A nanobody against small ribosomal subunit protein uS9

The surface this nanobody covers on small ribosomal subunit protein uS9 is largely a set of beta strands, where tyrosines and isoleucines lie among small polar and positively charged side chains. The site also takes in the target's N-terminus and a partly helical stretch toward its C-terminus. All structures here, and all verdicts on whether a mutation strengthens, weakens or preserves binding, are computed rather than measured.

Target sequence: MSEEQKLVISSARRKTARATCYIYAGKGRVFVNNVPIELIPIEMVRLKIMEPLLLAGNDIRSKIDAKIITYGGGIMGQADAARMALARALVKFTGSKELEKIYRAYDRTMLAGDPRQTESEKWMRYSARRWRQKSYR

Starting nanobody: QVQLVESGGGMVQPGGSLRLSCAASGFNIEYAELSWVRRAPGKGPEWVSTIISIFMYINYADSVKGRFTISRDNAKNTLYLQMNSLKPEDTALYYCAADDHLRMEGHWGQGTQVTVSS

In silico complex, binder last:
């Protein structure tokens, strides 16, 4: 993946559950833990994670691919975290204030979570704090 | 227990090469954002290179582009930095760092010293 290809990474938490979403230009393919989103067997999980895609509409979805990974907590907590990570990633990728407004009106918690920074900016901040902590170890 | 262990540092002449390794244990580098960061004497940390393992996304600091190559081997759970055409200003303690996207946790190694001098 080259520097010219836009890649957005967003993460979210729900209790002890965590999710990270990678989103990039594509053809509407969305995977959760390597399973196509439509094939997730538990309906309540599938529908919760699909909400950002359904609200965004096909014009947006058909132009992106996304991969979501989840960890920790319970199955519905992971679904919530995945939904939040996907929603945040979609807003960041599209830059759409209208989509952001739609998500906030639908469920205020949908855009909660930790936004990703640029890689060099991220590592400068993270490295400085971790550097000092490692000096004590 | 998570651990990152760097190796491969040493003394080398200007224009020489070194290959750094960072062996990871306790987490899977496939689902991580992996970076090399260096700290020269009397300076703060400087980001060198990043690879996002799941997509082979790779980026470099301008100061090392064309000279350094980041790579990884998921089967060995190991990150690498091939450093060519080394300059005295590359002298630093080189750390590997991981942002584990699965657990949303950050980890650091202890560093390996690279010294470039005549």
């Amino acid at each position: 993946m080259s520097e010219e290809q836009k890649l957005v990474i967003s993460s979210a938490r729900r209790k002890t559950a965590r999710a990270t979403c990678y989103i990039y230009a594509g053809k509407g393919r969305v995977f959760v833990n390597n399973v196509p989103i439509e094939l997730i067997p538990i309906e309540m999980v599938r529908l919760k994670i699909m909400e950002p895609l359904l609200l965004a509409g096909n014009d947006i979805r058909s132009k992106i691919d996304a991969k979501i990974i989840t960890y920790g907590g319970g199955i519905m907590g992971q679904a919530d975290a995945a939904r939040m990570a996907l929603a945040r990633a979609l807003v960041k990728f599209t830059g759409s204030k209208e989509l952001e407004k739609i998500y906030r009106a639908y469920d205020r918690t949908m855009l909660a979570g930790d936004p990703r920074q640029t890689e060099s900016e991220k590592w400068m901040r993270y490295s400085a704090r971790r550097w000092r902590q490692k000096s004590y170890r | 227990q998570v651990q990152l262990v760097e190796s491969g540092g040493g003394m080398v002449q200007p224009g020489g090469s070194l290959r750094l390794s960072c062996a990871a244990s306790g987490f899977n580098i496939e689902y991580a954002e992996l970076s090399w960061v260096r700290r020269a004497p009397g300076k703060g940390p400087e980001w060198v290179s990043t690879i996002i393992s799941i997509f082979m996304y790779i980026n470099y600091a301008d100061s090392v582009k064309g000279r350094f190559t980041i790579s990884r081997d998921n089967a060995k759970n190991t990150l690498y930095l091939q450093m060519n055409s080394l300059k005295p200003e590359d002298t630093a303690l080189y750390y590997c760092a991981a942002d584990d996207h699965l657990r949303m946790e950050g980890h650091w190694g202890q560093g390996t010293q690279v010294t470039v001098s005549s």

Numbering is sequential along each chain and follows no antibody scheme. Mutations are always in the binder, and each variant is built on and compared with the incumbent, the best design so far.

1. What happens with M to Y at position 104, where the CDR3 methionine rests against target S11, R13 and R18? Result: The variant comes out far behind in the prediction, and the starting design remains the incumbent. No reliable bound arrangement emerges. Perhaps a rigid phenol ring adapts to this patch less readily than a flexible methionine does.

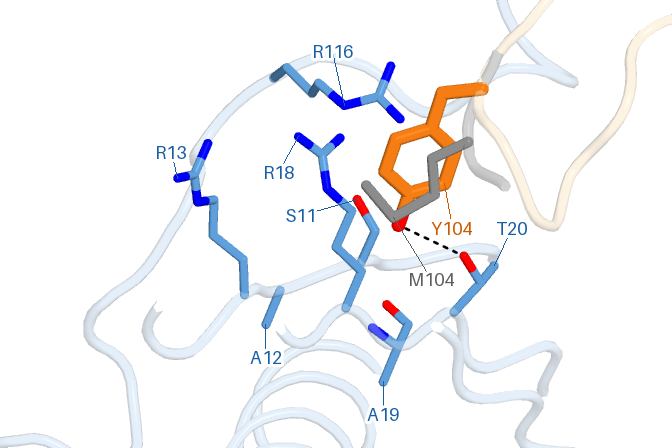
M to Y at position 104, with the old side chain gray, the new one orange and target residues, including S11, R13 and R18, blue. Here and below, any dashes link polar atoms that lie close in one sampled model; the discussion ignores those that don't recur across predictions.

2. The CDR3 residue A98 has no lasting contact with the target. What does A to W at position 98 do? Result: Predicted binding is greatly reduced, and the binder cannot be placed with confidence. An alanine at the base of the loop may occupy a space too small for tryptophan, so that the larger ring disturbs the loop's shape.

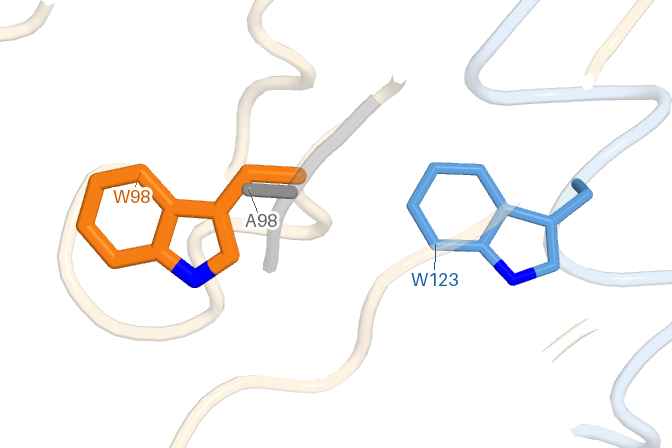
A to W at position 98, with the variant laid onto the incumbent's pose beside target W123.

3. How does the binder fare with S to T at position 35 together with L to M at position 102? The CDR1 serine has no steady partner, while the CDR3 leucine lies against target I69 and Y71. Result: The variant is predicted to bind more tightly and becomes the incumbent. Binder T35 meets target M124, and binder M102 keeps only target Y71. The pose shifts, bringing binder W47 to target R125 and binder I52 to target L7, although binder Y57 leaves target M1 and binder E33 nears the like charge of target E121. The new packing may outweigh these costs, but neither mutation can be credited alone.

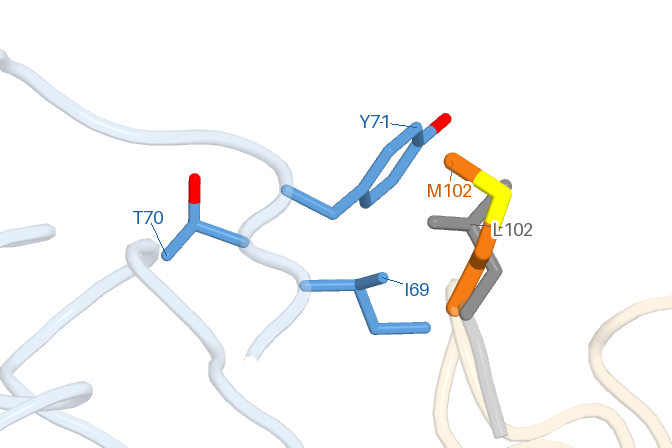
L to M at position 102, with target I69, T70 and Y71.

4. In CDR3, G106 only grazes target K134 and Y136. What follows from G to E at position 106? Result: The predicted effect is strongly negative, with no trustworthy model of the complex. A nearby lysine does not guarantee a salt bridge, and the loop may depend on glycine's small size or backbone freedom.

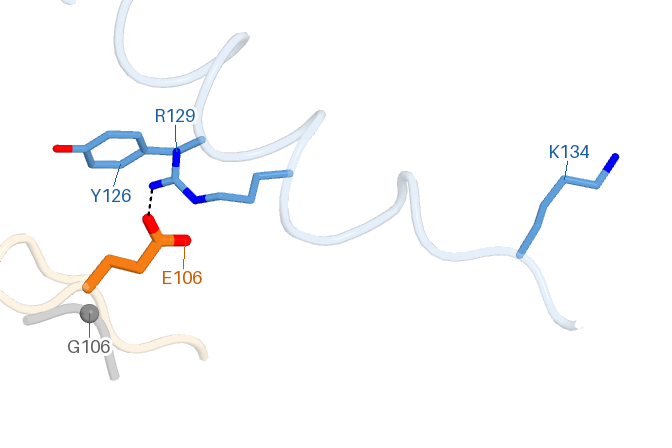
G to E at position 106, with target Y126, R129 and K134.

5. What about F to I at position 55, where the CDR2 phenylalanine sits against target L7, Y22 and Y24? Result: Predicted binding is improved, and this variant takes over as incumbent. The isoleucine keeps those partners and adds target K67. As the binder resettles, its I54 gains a backbone hydrogen bond to target K67 and its A97 meets target W123. Binder E33 moves away from target E121, while binder P45 and W47 lose target A128 and R125, respectively. The smaller, branched side chain plausibly lets CDR2 sit more snugly on the strands.

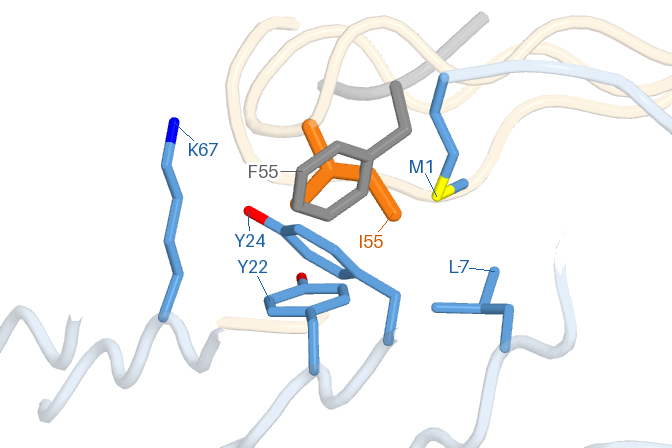
F to I at position 55, with target L7, Y22, Y24 and K67.

6. Binder M104 now touches target S11, A12, R13 and R18. How does M to Y at position 104 fare in this setting? Result: It is predicted to bind more weakly than the incumbent. In a shifted pose, the tyrosine hydrogen-bonds to target S11 and lies against S11 and R18, but gives up A12 and R13. The polar contact apparently does not repay the lost coverage.

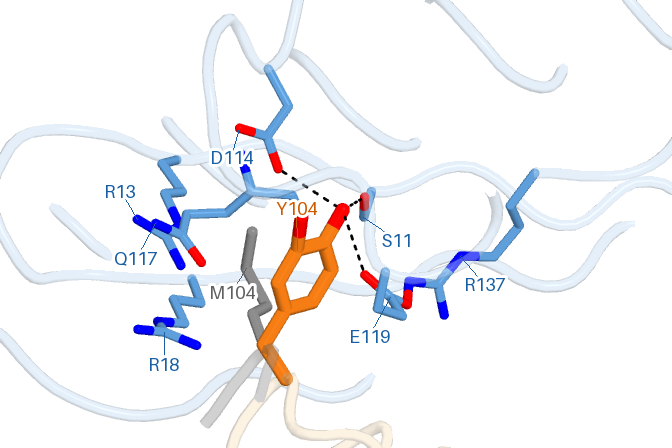
M to Y at position 104, with target residues including S11, R13 and R18.

7. The same methionine's partners include the positively charged target R13 and R18. What comes of M to E at position 104? Result: The mutation is predicted to be very harmful, and no dependable pose is found. Arginine offers a hydrocarbon stem and a flat face as well as a charge, so this patch may reward broad packing more than a carboxylate, which is costly to take out of water.

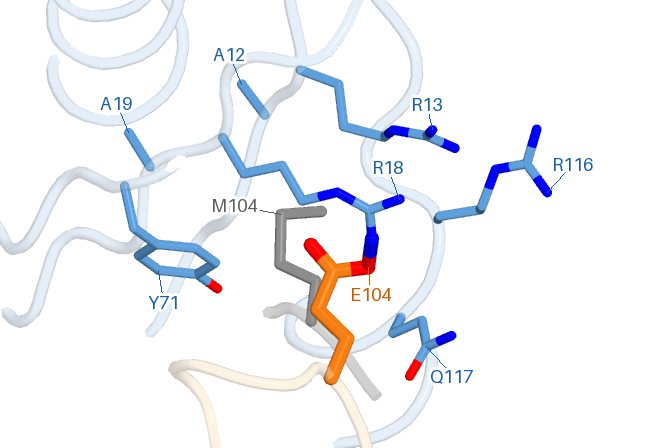
M to E at position 104, with target residues including R13, R18 and R116.

8. What if I to Y at position 52 is paired with D to E at position 100? The CDR2 isoleucine brushes target L7, I9 and Y22, and the CDR3 aspartate makes no regular contact. Result: The pair comes out far behind in the prediction, leaving the binder's placement uncertain. Tyrosine might crowd the strands, but this variant cannot separate the two mutations.

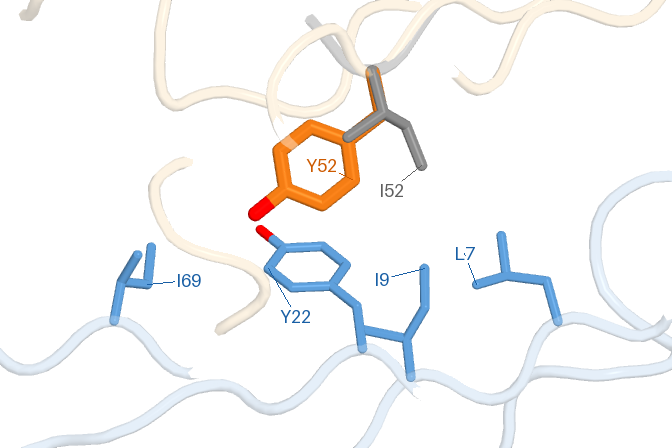
I to Y at position 52, laid onto the incumbent's pose with target L7, I9, Y22 and I69.

9. In the present incumbent, G106 has no steady partner on the target. What does G to V at position 106 bring? Result: Predicted binding is sharply reduced, without a credible bound structure. Since a nonpolar side chain fares poorly here just as a charged one does, the likelier cause is the loss of glycine itself.

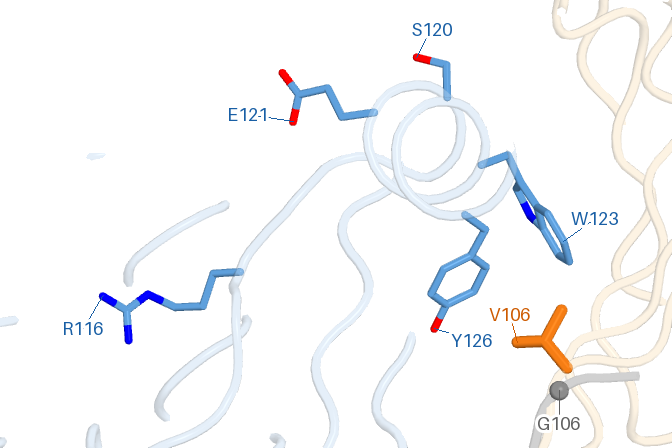
G to V at position 106, with target residues including S120, W123 and Y126.

10. And what of D to E at position 100 alone, which lengthens a side chain that has no consistent target contact? Result: The predicted effect is large and negative, and the complex is poorly defined. The contacts do not explain this, though aspartate may help hold CDR3 in shape. This mutation could by itself account for variant 8, so tyrosine at position 52 remains unjudged.

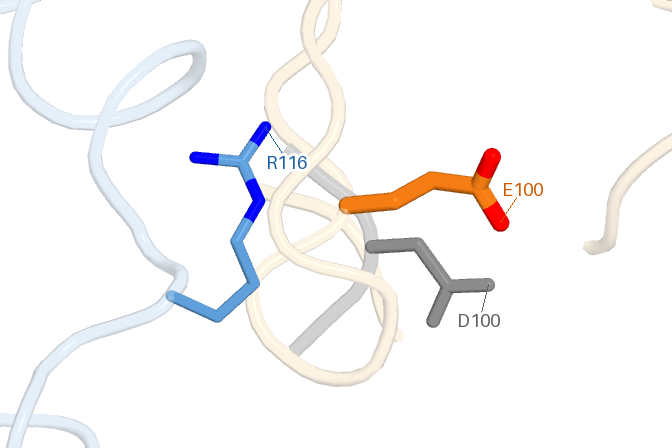
D to E at position 100, with target R116.

11. In CDR2, I54 leans on target Y22 and makes a backbone hydrogen bond to target K67. How does I to N at position 54 turn out? Result: The variant is predicted to bind far more weakly and has no convincing pose. Asparagine is similar in size, but its polar amide is probably a poor substitute for hydrocarbon against the tyrosine ring.

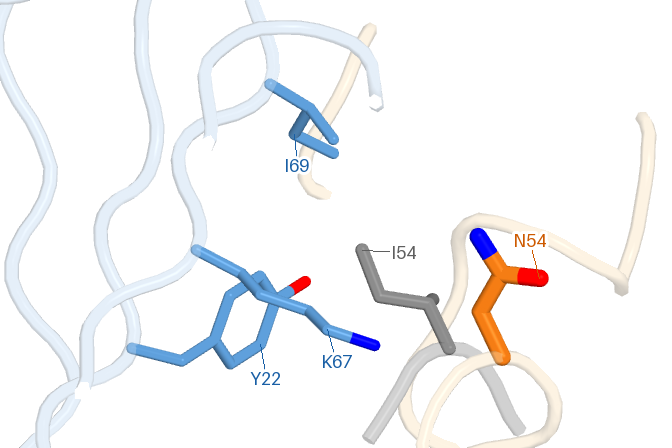
I to N at position 54, laid onto the incumbent's pose with target Y22, K67 and I69.

12. What is the effect of E to Q at position 33 plus E to R at position 105? The first glutamate, in CDR1, lightly touches target I9, and the second, in CDR3, has no stable partner. Result: Together they are predicted to be very harmful, and no clear binding geometry remains. Making the binder more positive may suit this arginine- and lysine-bearing site badly, though each mutation's share is unknown.

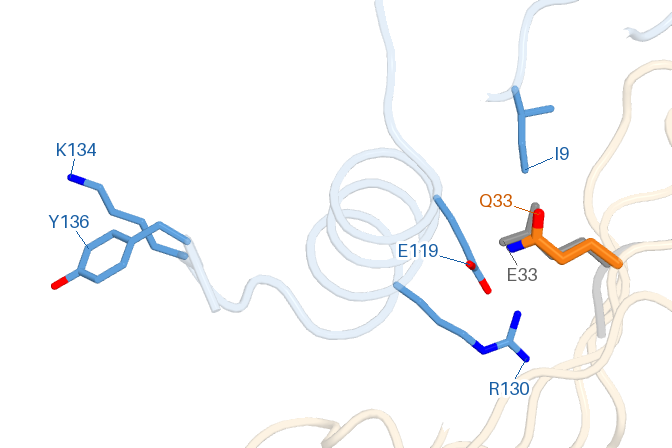
E to Q at position 33, with target residues including I9, R130 and K134.

13. Binder T35 now touches target W123. In CDR3, H101 lies against target I9, T20 and Y22, with a backbone hydrogen bond to T20 and another hydrogen bond to Y22. What happens with T to S at position 35 and H to Y at position 101? Result: Predicted binding is greatly reduced, and the model offers no firm pose. Tyrosine may be too long for histidine's niche, but the return to serine could also contribute.

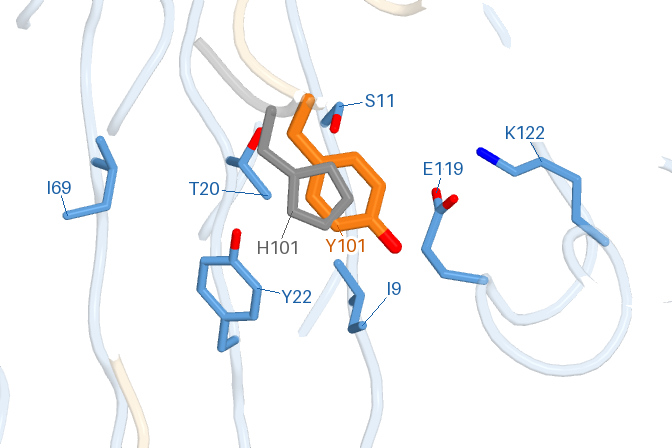
H to Y at position 101, with target residues including I9, T20 and Y22.

14. How about M to W at position 104, replacing the methionine that covers target S11, A12, R13 and R18? Result: The variant comes out ahead in the prediction and is the new incumbent. Tryptophan retains those partners, reaches target P115 and R116, and hydrogen-bonds to target T20. The pose shifts, and binder W47 meets target W131. The broad indole seems to span the strands and the neighbouring loop as tyrosine does not, while also offering a hydrogen-bond donor.

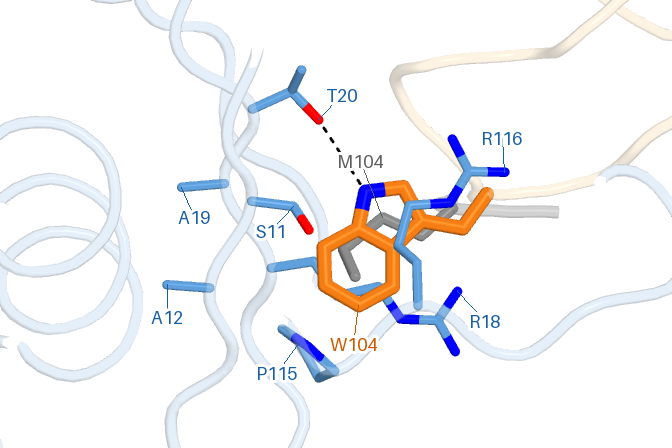
M to W at position 104, with target residues including S11, R18, T20, P115 and R116.

15. What do W to E at position 104 and G to L at position 106 do together? The tryptophan holds the contacts just described, and the glycine skims target W123. Result: The predicted effect is strongly negative, with no well-supported complex. Both mutations are suspect, since glutamate at 104 and other replacements for G106 each fare badly alone.

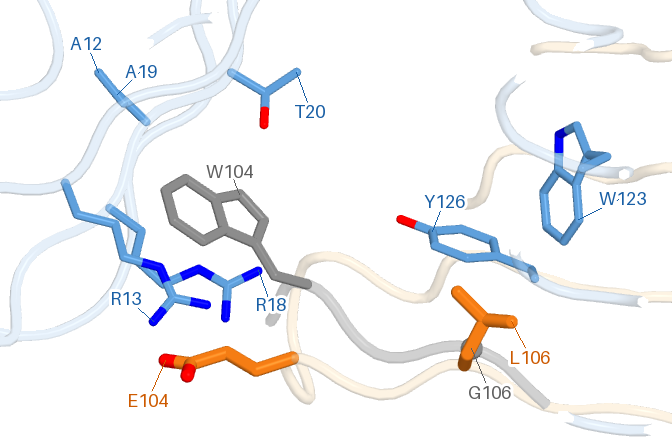
W to E at position 104 and G to L at position 106, with target residues including R13, R18, T20 and W123.

16. In CDR2, T50 makes no sustained contact with the target. Where does T to F at position 50 lead? Result: Predicted binding is essentially unchanged, so the incumbent stays. The phenylalanine lies against target K134 and Y136, binder E33 forms a salt bridge with target K134, and binder I52 meets target Y22 and Y136. Added contacts need not mean a predicted gain, perhaps because holding the target's C-terminal tail in place has its own cost.

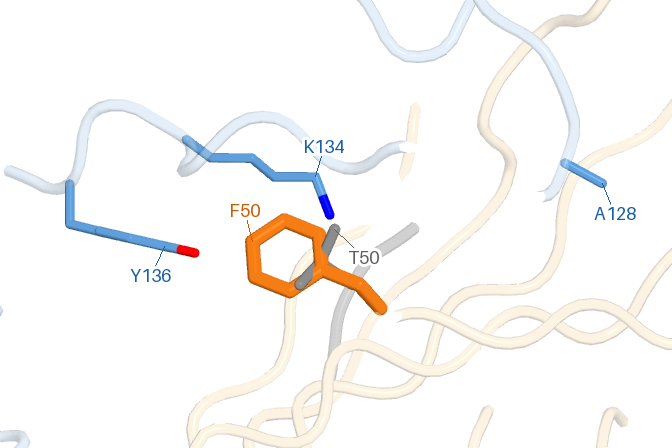
T to F at position 50, with target A128, K134 and Y136.

17. What comes of E to Q at position 33 combined with W to E at position 104? The incumbent's E33 has no steady partner, whereas its W104 stretches from target S11 and R18 to P115 and R116. Result: The variant is predicted to bind much more weakly, and its placement is unresolved. Trading the indole for a carboxylate is probably enough to explain this, while the glutamine is never tested alone.

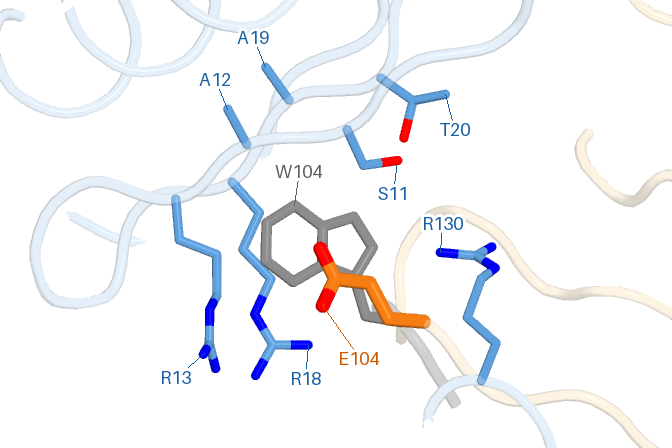
W to E at position 104, with target residues including S11, R13, R18 and T20.

The best design overall is variant 14, which comes out far ahead of the start in the prediction and has a confidently modelled interface. It carries S to T at position 35, F to I at position 55, L to M at position 102 and M to W at position 104.

Final nanobody: QVQLVESGGGMVQPGGSLRLSCAASGFNIEYAELTWVRRAPGKGPEWVSTIISIIMYINYADSVKGRFTISRDNAKNTLYLQMNSLKPEDTALYYCAADDHMRWEGHWGQGTQVTVSS

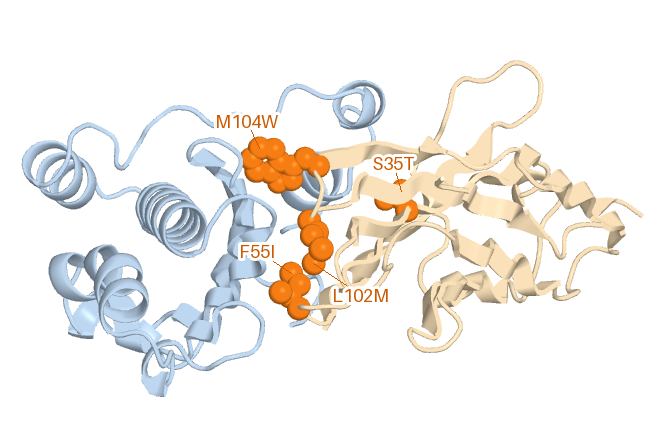
The whole final complex, with the target pale blue, the binder pale orange and the side chains that differ from the start as orange spheres.

What, then, does this target want from a binder? The predictions favor a CDR3 that covers the strands with both packing and hydrogen bonds. At binder position 104 they prefer tryptophan to methionine, and methionine to tyrosine or glutamate. Nearby, binder H101 hydrogen-bonds to target T20 and Y22, binder R103 does so to target R18 and Y71, and binder D99 forms a salt bridge with target R116, although none of these is tested alone. Binder M102, against target Y71, is favored only as a pair with binder T35.

In CDR2, the predictions favor branched hydrophobic side chains at positions 54 and 55, facing the patch formed by target L7, Y22, Y24 and K67. Phenylalanine at position 50 is predicted to be harmless but brings no gain. The binder's framework completes the modelled interface, with its W47 and W108 against target W131 and W123, and its K65 paired with target E3.

The predictions disfavor a polar amide at binder position 54, and glutamate at 104 despite the surrounding arginines. They also favor leaving the binder's A98, D100 and G106 alone: these residues hardly touch the target, yet every replacement tried sharply reduces predicted binding, possibly because they shape the loop that presents the contacting side chains.